# Tuning a nanobody against a DUF2513 domain-containing protein

The target is a DUF2513 domain-containing protein from Hyphomicrobiales bacteria, and the sequence used here may be a single domain of it.

Target sequence: MDMKLELDLLRELLLYVEEKADRPVSALEDITIEGWTREQIAYHVIIAAEDGLIKAIIDDVPDTEDPDIVNVAYIVNRLTGRGHEMLGVIRAPKHWRWIKAQSSKVGVATVGALFKLGQDYVKMELGLG

Starting nanobody (VHH): DVQLVESGGGLVQPGGSLRLSCAASGFTFSTYAMGWFRQAPGKEREFIGAINWDGSITFYAVSVKGRFTISRDNSKNTLYLQMNSLRPEDTAVYYCAALGNPNIRDEKEYQYWGQGTLVTVSS

Folding the sequences together gives this model.
């Protein structure tokens, strides 16, 4: 996959999971978020699960017609504690606008870097450092 | 200590059926997706199928789809594999495993493993 991390989509995905996973054993499939392709959403589910933001199952299989294409199926259970922490620093629109502005300047490319940036904003706003 | 213990293996004729059980202890079984793998002599371990935490959704390898059924009973901490229409090529040691990371087909994503039970399909 040559997909890249889309910060807006990651945020919308975590918000979606928070809203829709209304039971401890929810099983979310075929997530749709306006403005994003099915493939982009699946990629971000993989990223979020690998980085421990959501609890999920991933099944990636080669396409039956083109073996160089991998089809991804997933089931999302819920946000993890770490996923809730991420939302805590990126949810508010004021925080998000600042985070996006900084991420464009420094080239944020990972979930970990995004989380650190969100934490920096919180510290700045509280006067802690 | 975490344990997964498979049972129910044995010798069966082609076309026959066999049911494997996997007893889990030492962890919260109901929060884990579970998988079955098998390894024939001289071959690499092969994914058979998986089941999510509440048993509502199952996944199967193409080679066993329609013949094998995975189920679980969370009240008994037990995973099951029903094998029907068995063929000589199903001869293998069968392992149950608990998923630690999200990708169900990659054995490296499984955190806990049983020691296996031998199934032999022969005339």
């Amino acid at each position: 996959m040559d997909m890249k991390l889309e910060l807006d989509l990651l945020r919308e995905l975590l918000l979606y999971v928070e809203e829709k996973a209304d039971r401890p054993v929810s099983a979310l499939e075929d997530i749709t978020i306006e403005g994003w392709t099915r493939e982009q959403i699946a990629y971000h589910v993989i990223i979020a699960a690998e980085d421990g933001l959501i609890k999920a199952i991933i099944d990636d299989v080669p396409d039956t017609e083109d073996p160089d294409i991998v089809n991804v199926a997933y089931i999302v259970n819920r946000l993890t504690g770490r996923g809730h922490e991420m939302l805590g620093v990126i949810r508010a629109p004021k925080h998000w606008r600042w985070i996006k502005a900084q991420s464009s300047k420094v080239g944020v490319a990972t979930v970990g870097a995004l989380f650190k940036l969100g934490q920096d904003y919180v510290k700045m706003e509280l006067g802690l450092g | 200590d975490v344990q997964l213990v498979e049972s129910g293996g044995g010798l069966v004729q082609p076309g026959g059926s066999l049911r494997l059980s996997c007893a889990a202890s030492g962890f919260t079984f109901s929060t884990y997706a579970m998988g079955w793998f098998r390894q024939a002599p001289g071959k690499e371990r092969e994914f058979i199928g998986a089941i999510n935490w509440d048993g509502s959704i199952t996944f199967y390898a193409v080679s066993v789809k329609g013949r094998f059924t995975i189920s679980r009973d969370n009240s008994k901490n037990t995973l099951y594999l029903q094998m029907n229409s068995l063929r000589p090529e199903d001869t293998a040691v069968y392992y149950c495993a608990a998923l630690g990371n999200p990708n169900i087909r990659d054995e490296k994503e499984y955190q806990y493993w049983g020691q296996g039970t031998l199934v032999t399909v022969s005339s």

The site centres on the target's strand residues I54 to D60 and I75 to N77, bordered by helical I46, A49 and E50 and by loop residues V25, S26 and E29. Numbering runs sequentially along each chain and follows no antibody scheme.

In the starting nanobody, CDR3 residues P102 and I104 form backbone hydrogen bonds with target I58, while R105 makes a salt bridge to target D59. From CDR2, W53 and F59 cover target I57 and I75.

Every structure and outcome described here is computed, not measured. Each step mutates the parent sequence, meaning the best design so far.

## Step 1: T31D + N103F

This pair is predicted to bind far better than the starting nanobody. In CDR1, D31 keeps the backbone hydrogen bond that threonine makes to target K55. In CDR3, position 103 trades a hydrogen bond to target D60 for packing against target E50, I58 and D60. Burying more surface under an aromatic ring is a plausible source of the gain, though neither mutation is tested alone. Both enter the parent sequence.

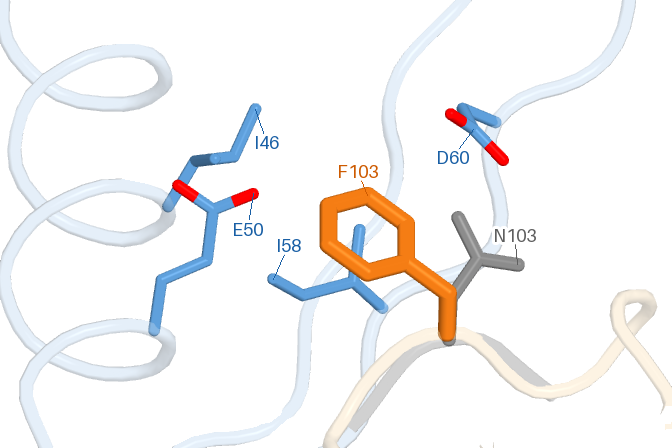
N103F beside target I46, E50, I58 and D60, with the old side chain gray, the new one orange and target residues blue. Dashes in these pictures mark polar contacts in a single prediction; only those that persist from model to model count as bonds in the text.

## Step 2: F59N + P102L

The result is a large predicted loss. In the parent sequence, F59 lies against target I57, D59 and I75, and P102 meets target A49 and I58. The variant cannot be placed reliably, so its contacts are unknown. Asparagine probably covers the isoleucines poorly, and leucine may fit awkwardly where CDR3 meets the strand.

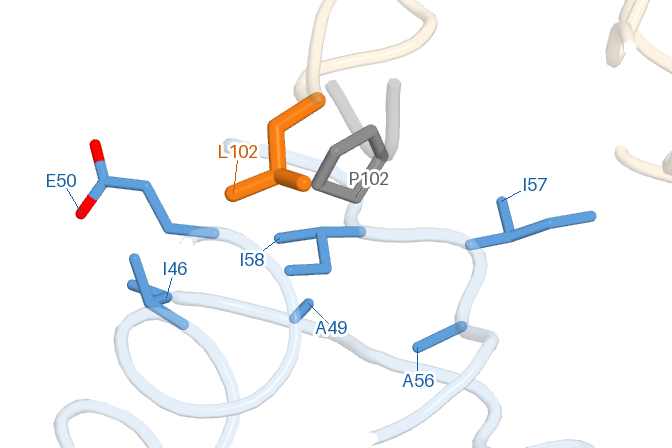
P102L with target I46, A49, E50 and A56 to I58.

## Step 3: F103H + R105T

This variant scores far below the parent sequence. Histidine puts a smaller, more polar ring where F103 meets target E50, I58 and D60. Threonine lacks the charge R105 offers target D59, as well as its reach toward target V61. No dependable complex emerges, and either mutation could be responsible.

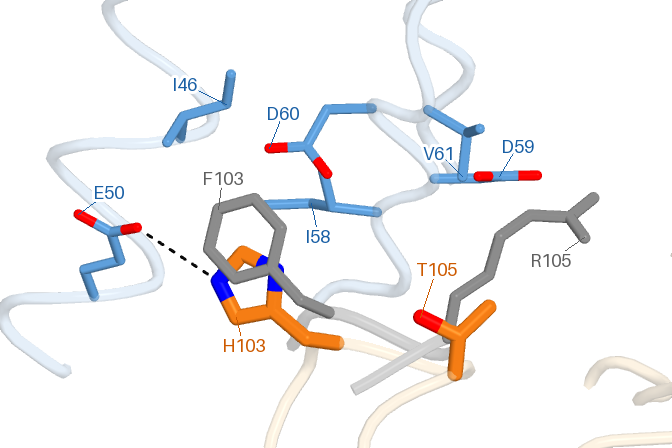
F103H + R105T among target I46, E50 and I58 to V61.

## Step 4: I104V + R105M

Predicted binding is much worse with these CDR3 mutations. Before the change, I104 bonds to the backbone of target I58 and rests on target D59; afterward, the binding arrangement is uncertain. Valine could in principle keep the backbone bond, but neutral methionine cannot replace R105's salt bridge, which makes the missing charge a reasonable suspect.

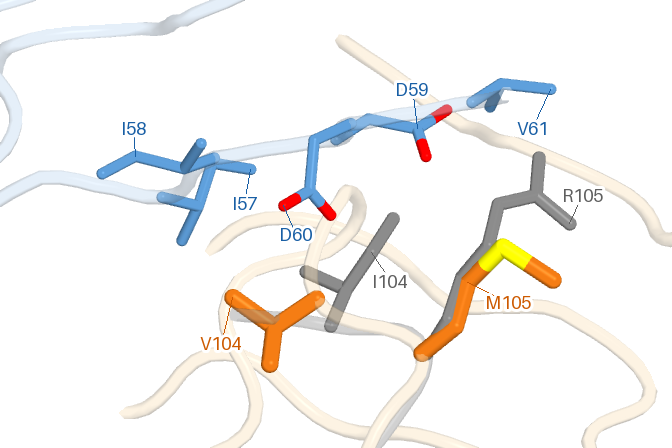
I104V + R105M laid onto the parent's pose, near target I57 to V61.

## Step 5: W53S + F59Y

These CDR2 mutations bring a steep predicted loss. W53 spreads across target K55 to I57 and I75 to N77, and hydrogen bonds to the backbone of target S26. Serine is too small to cover that surface, while tyrosine adds a hydroxyl to a ring lying on target isoleucines. Losing tryptophan seems the greater disruption, but there is no trustworthy pose to check.

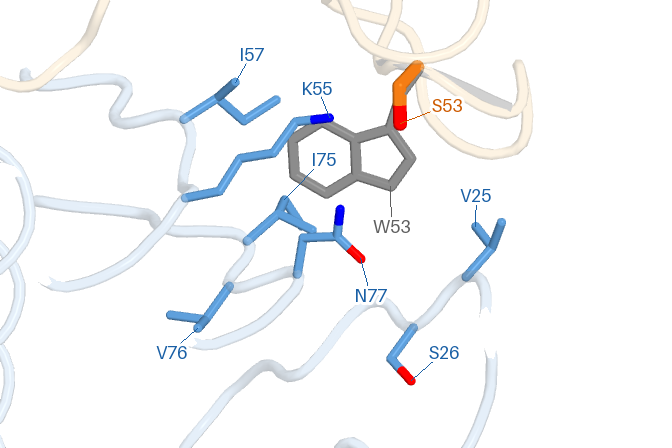
W53S overlaid on the parent's pose, with target V25, S26, K55, I57 and I75 to N77.

## Step 6: F59H + R105F

The variant is predicted to bind far worse. Its placement is unresolved, but the old contacts suggest why it suffers. Histidine is less hydrophobic than the F59 ring covering target I57 and I75, and phenylalanine at 105 offers target D59 no countercharge.

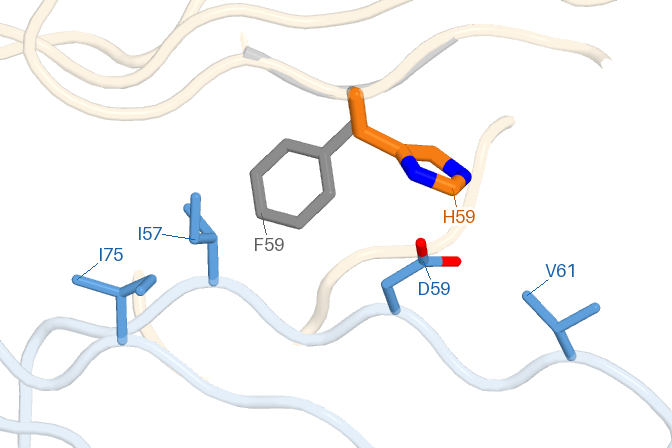
F59H laid onto the parent's pose, beside target I57, D59, V61 and I75.

## Step 7: I57K + L99Y

This combination scores below the parent sequence. The binder's K57, in CDR2, touches target I75 just as isoleucine does. In CDR3, Y99 retains leucine's contact with target I57 and adds a hydrogen bond to the backbone of target A56.

Elsewhere, the binder's A33, N101 and P102 gain contacts, while W53 loses those with target S26 and V76. This mixed picture does not clearly explain the loss.

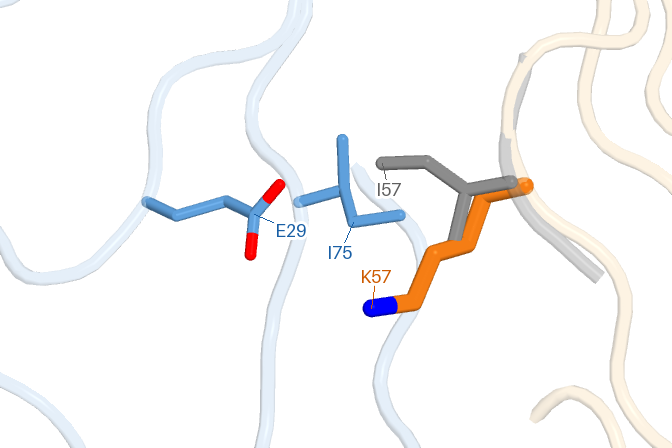
The binder's I57K next to target E29 and I75.

## Step 8: W53D + L99F

A large predicted loss follows, and the model settles on no convincing complex. Aspartate puts a small, charged group where W53 covers a broad patch including target I57 and I75, probably a poor exchange. Phenylalanine preserves the hydrophobic character of L99, which touches target I57, but its own effect cannot be separated here.

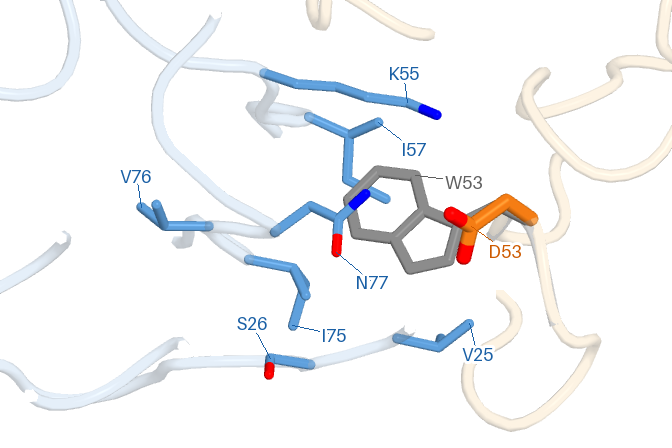
W53D superimposed on the parent's pose, with target V25, S26, K55, I57 and I75 to N77.

## Step 9: D31E + L99K

Together these score far below the parent sequence. D31's hydrogen bond to target K55 involves backbone, so glutamate might be expected to preserve it. Lysine instead brings a charge to L99's nonpolar contact with target I57. That looks the costlier mutation, although the variant's geometry is too uncertain to confirm it.

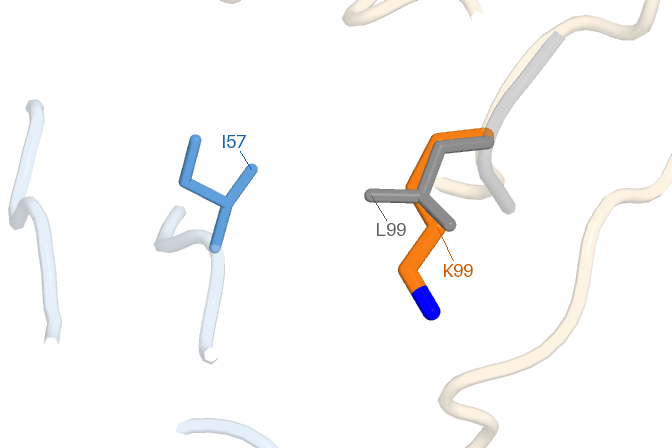
L99K laid onto the parent's pose, beside target I57.

## Step 10: D54M + F59Q

Predicted binding falls sharply. The binder's D54, in CDR2, only grazes target V25, whereas F59 sits against target I57, D59 and I75. New contacts cannot be assigned reliably. Every F59 replacement so far accompanies a large loss, suggesting that this patch prefers a plain nonpolar ring, though each comes with a second mutation.

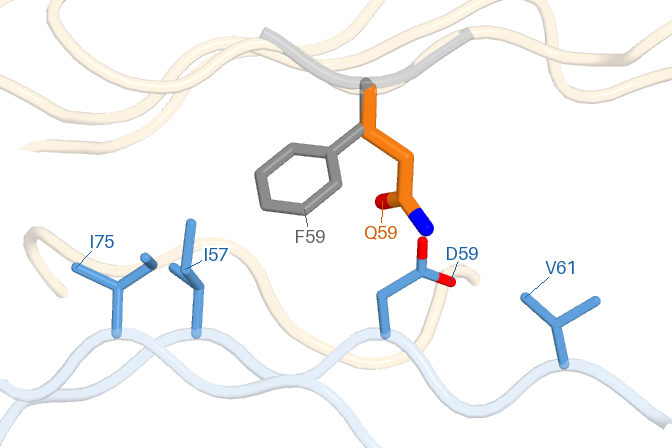
F59Q overlaid on the parent's pose, with target I57, D59, V61 and I75.

## Step 11: L99W + F103L

This pair is predicted to bind much worse, and it yields no credible pose. Tryptophan may crowd the spot where L99 meets target I57, while leucine lacks the flat face F103 presents to target E50, I58 and D60. Keeping both positions hydrophobic is apparently not enough.

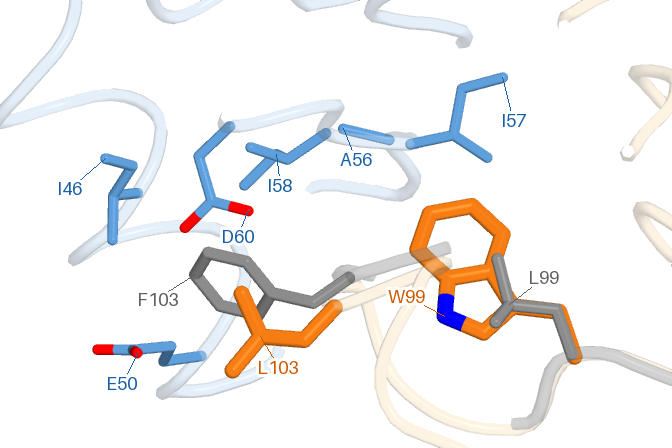
L99W + F103L laid onto the parent's pose, among target I46, E50, A56 to I58 and D60.

## Step 12: F103W + R105F

The outcome is a heavy predicted loss. Tryptophan may be too bulky for F103's place beside target I58, and removing R105 again forfeits the salt bridge to target D59. With the complex poorly defined, both explanations remain inferences. The parent sequence is still the one from step 1.

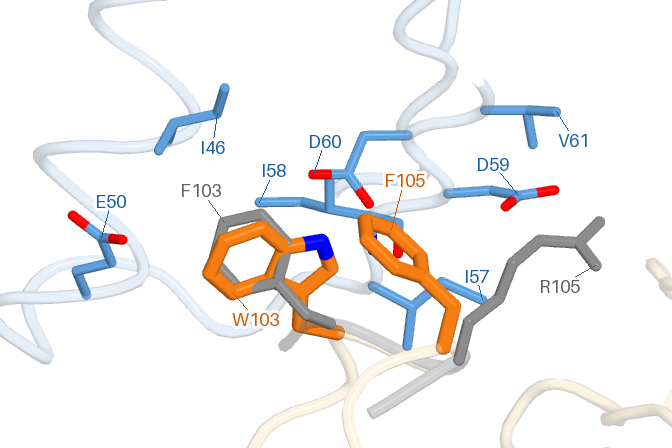
F103W + R105F superimposed on the parent's pose, with target I46, E50 and I57 to V61.

## Step 13: L99F + P102G

This variant scores above the parent sequence. F99 keeps leucine's contact with target I57. G102 gives up proline's packing on target A49 and I58, but retains the backbone hydrogen bond to I58 and adds one to target A56. Nearby, the binder's N101 gains hydrogen bonds to the backbones of target A49 and I54, and A33 meets target I57. W53 loses its contacts with target S26, A56 and V76.

Unlike proline, glycine has a backbone NH and turns freely, which may help CDR3 pair with the target strand. F99 may also contribute, and its presence here points to W53D as the likelier problem in step 8. Both mutations are carried forward.

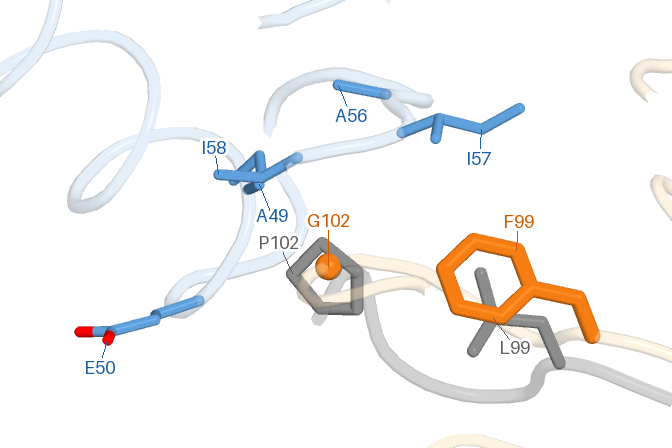
L99F + P102G beside target A49, E50 and A56 to I58.

## Step 14: A33S + G102V

Against the new parent sequence, this is a predicted loss. V102 keeps the backbone bonds to target A56 and I58 and adds packing on target A49 and E50. In CDR1, however, S33 scarcely reaches target I57, which alanine contacts. W53 also exchanges target K55 for A27. Weaker cover of target I57, or strain from a branched residue in CDR3, may outweigh the added packing.

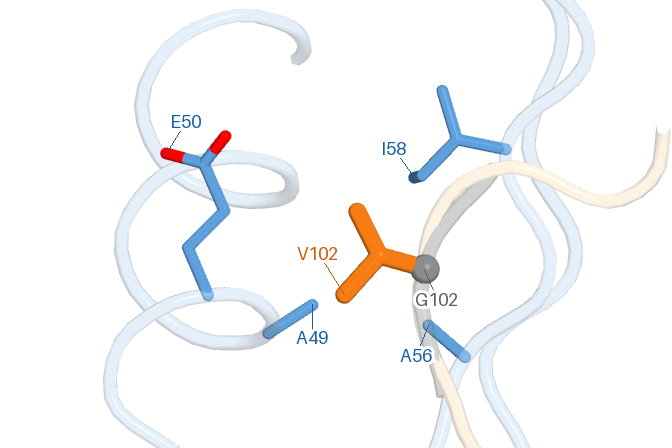
G102V with target A49, E50, A56 and I58.

## Step 15: A33W + F103Y

These larger side chains are predicted to bind worse. W33 still touches target I57. Y103 keeps phenylalanine's current contacts with target I46, I58 and D60, adding packing on target D59 and a hydrogen bond to D60. Meanwhile, D31 loses its bond to target K55, and W53 comes away from target K55 and I57. One reading is that the bulk at position 33 displaces its neighbours.

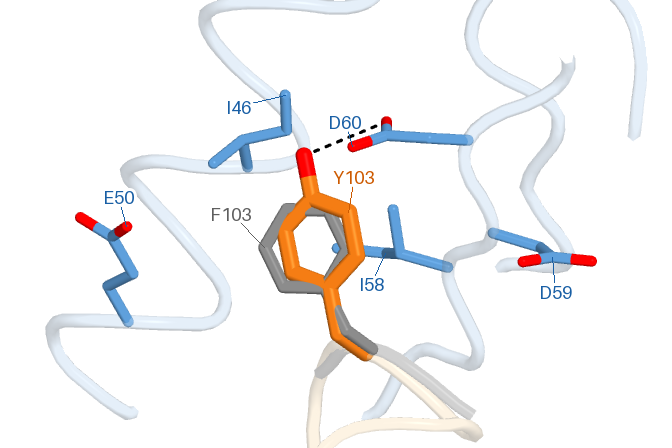
F103Y among target I46, E50 and I58 to D60.

## Step 16: F103R + I104V

The pair scores below the parent sequence, which is retained. R103 forms salt bridges with target E50 and D60 and still touches target I58, but loses phenylalanine's contact with target I46. V104 reproduces isoleucine's contacts with target I57, I58 and D59. The new charge pairs may not repay the cost of shedding water and giving up hydrophobic surface.

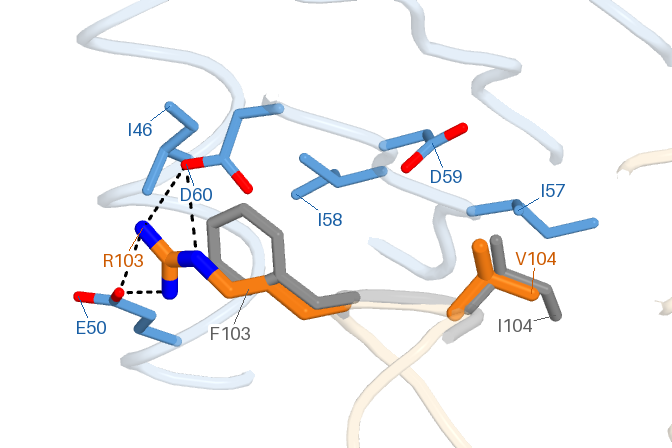
F103R + I104V beside target I46, E50 and I57 to D60.

## The resulting design

The best design comes from step 13 and carries T31D + L99F + P102G + N103F. It is predicted to bind far better than the start, with a confidently modelled interface.

Final sequence: DVQLVESGGGLVQPGGSLRLSCAASGFTFSDYAMGWFRQAPGKEREFIGAINWDGSITFYAVSVKGRFTISRDNSKNTLYLQMNSLRPEDTAVYYCAAFGNGFIRDEKEYQYWGQGTLVTVSS

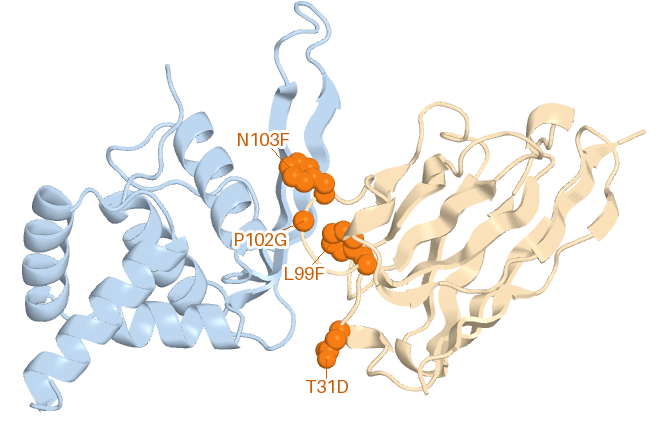
The whole final complex, with the target pale blue, the binder pale orange and side chains that differ from the start as orange spheres.

## What this target wants from a binder

The predictions favor a CDR3 that pairs with the target strand: G102 and I104 bond to its backbone at I58, G102 also reaches A56, and N101 adds hydrogen bonds alongside. They favor phenylalanine at binder position 103, against target I46 and I58, and arginine at 105, opposite target D59.

Around target I57 and I75, they favor hydrophobic cover from the binder's W53, F59, F99 and I57, with a small alanine at 33. The binder's D31 supplies a backbone hydrogen bond to target K55.

Because mutations come in pairs, single-position preferences remain inferences. Within that limit, the predictions argue against shrinking W53, making F59 more polar, removing R105's charge, replacing F103, or placing lysine or tryptophan at 99. Extra hydrogen bonds or salt bridges alone do not ensure a predicted gain, particularly when existing hydrophobic packing is lost.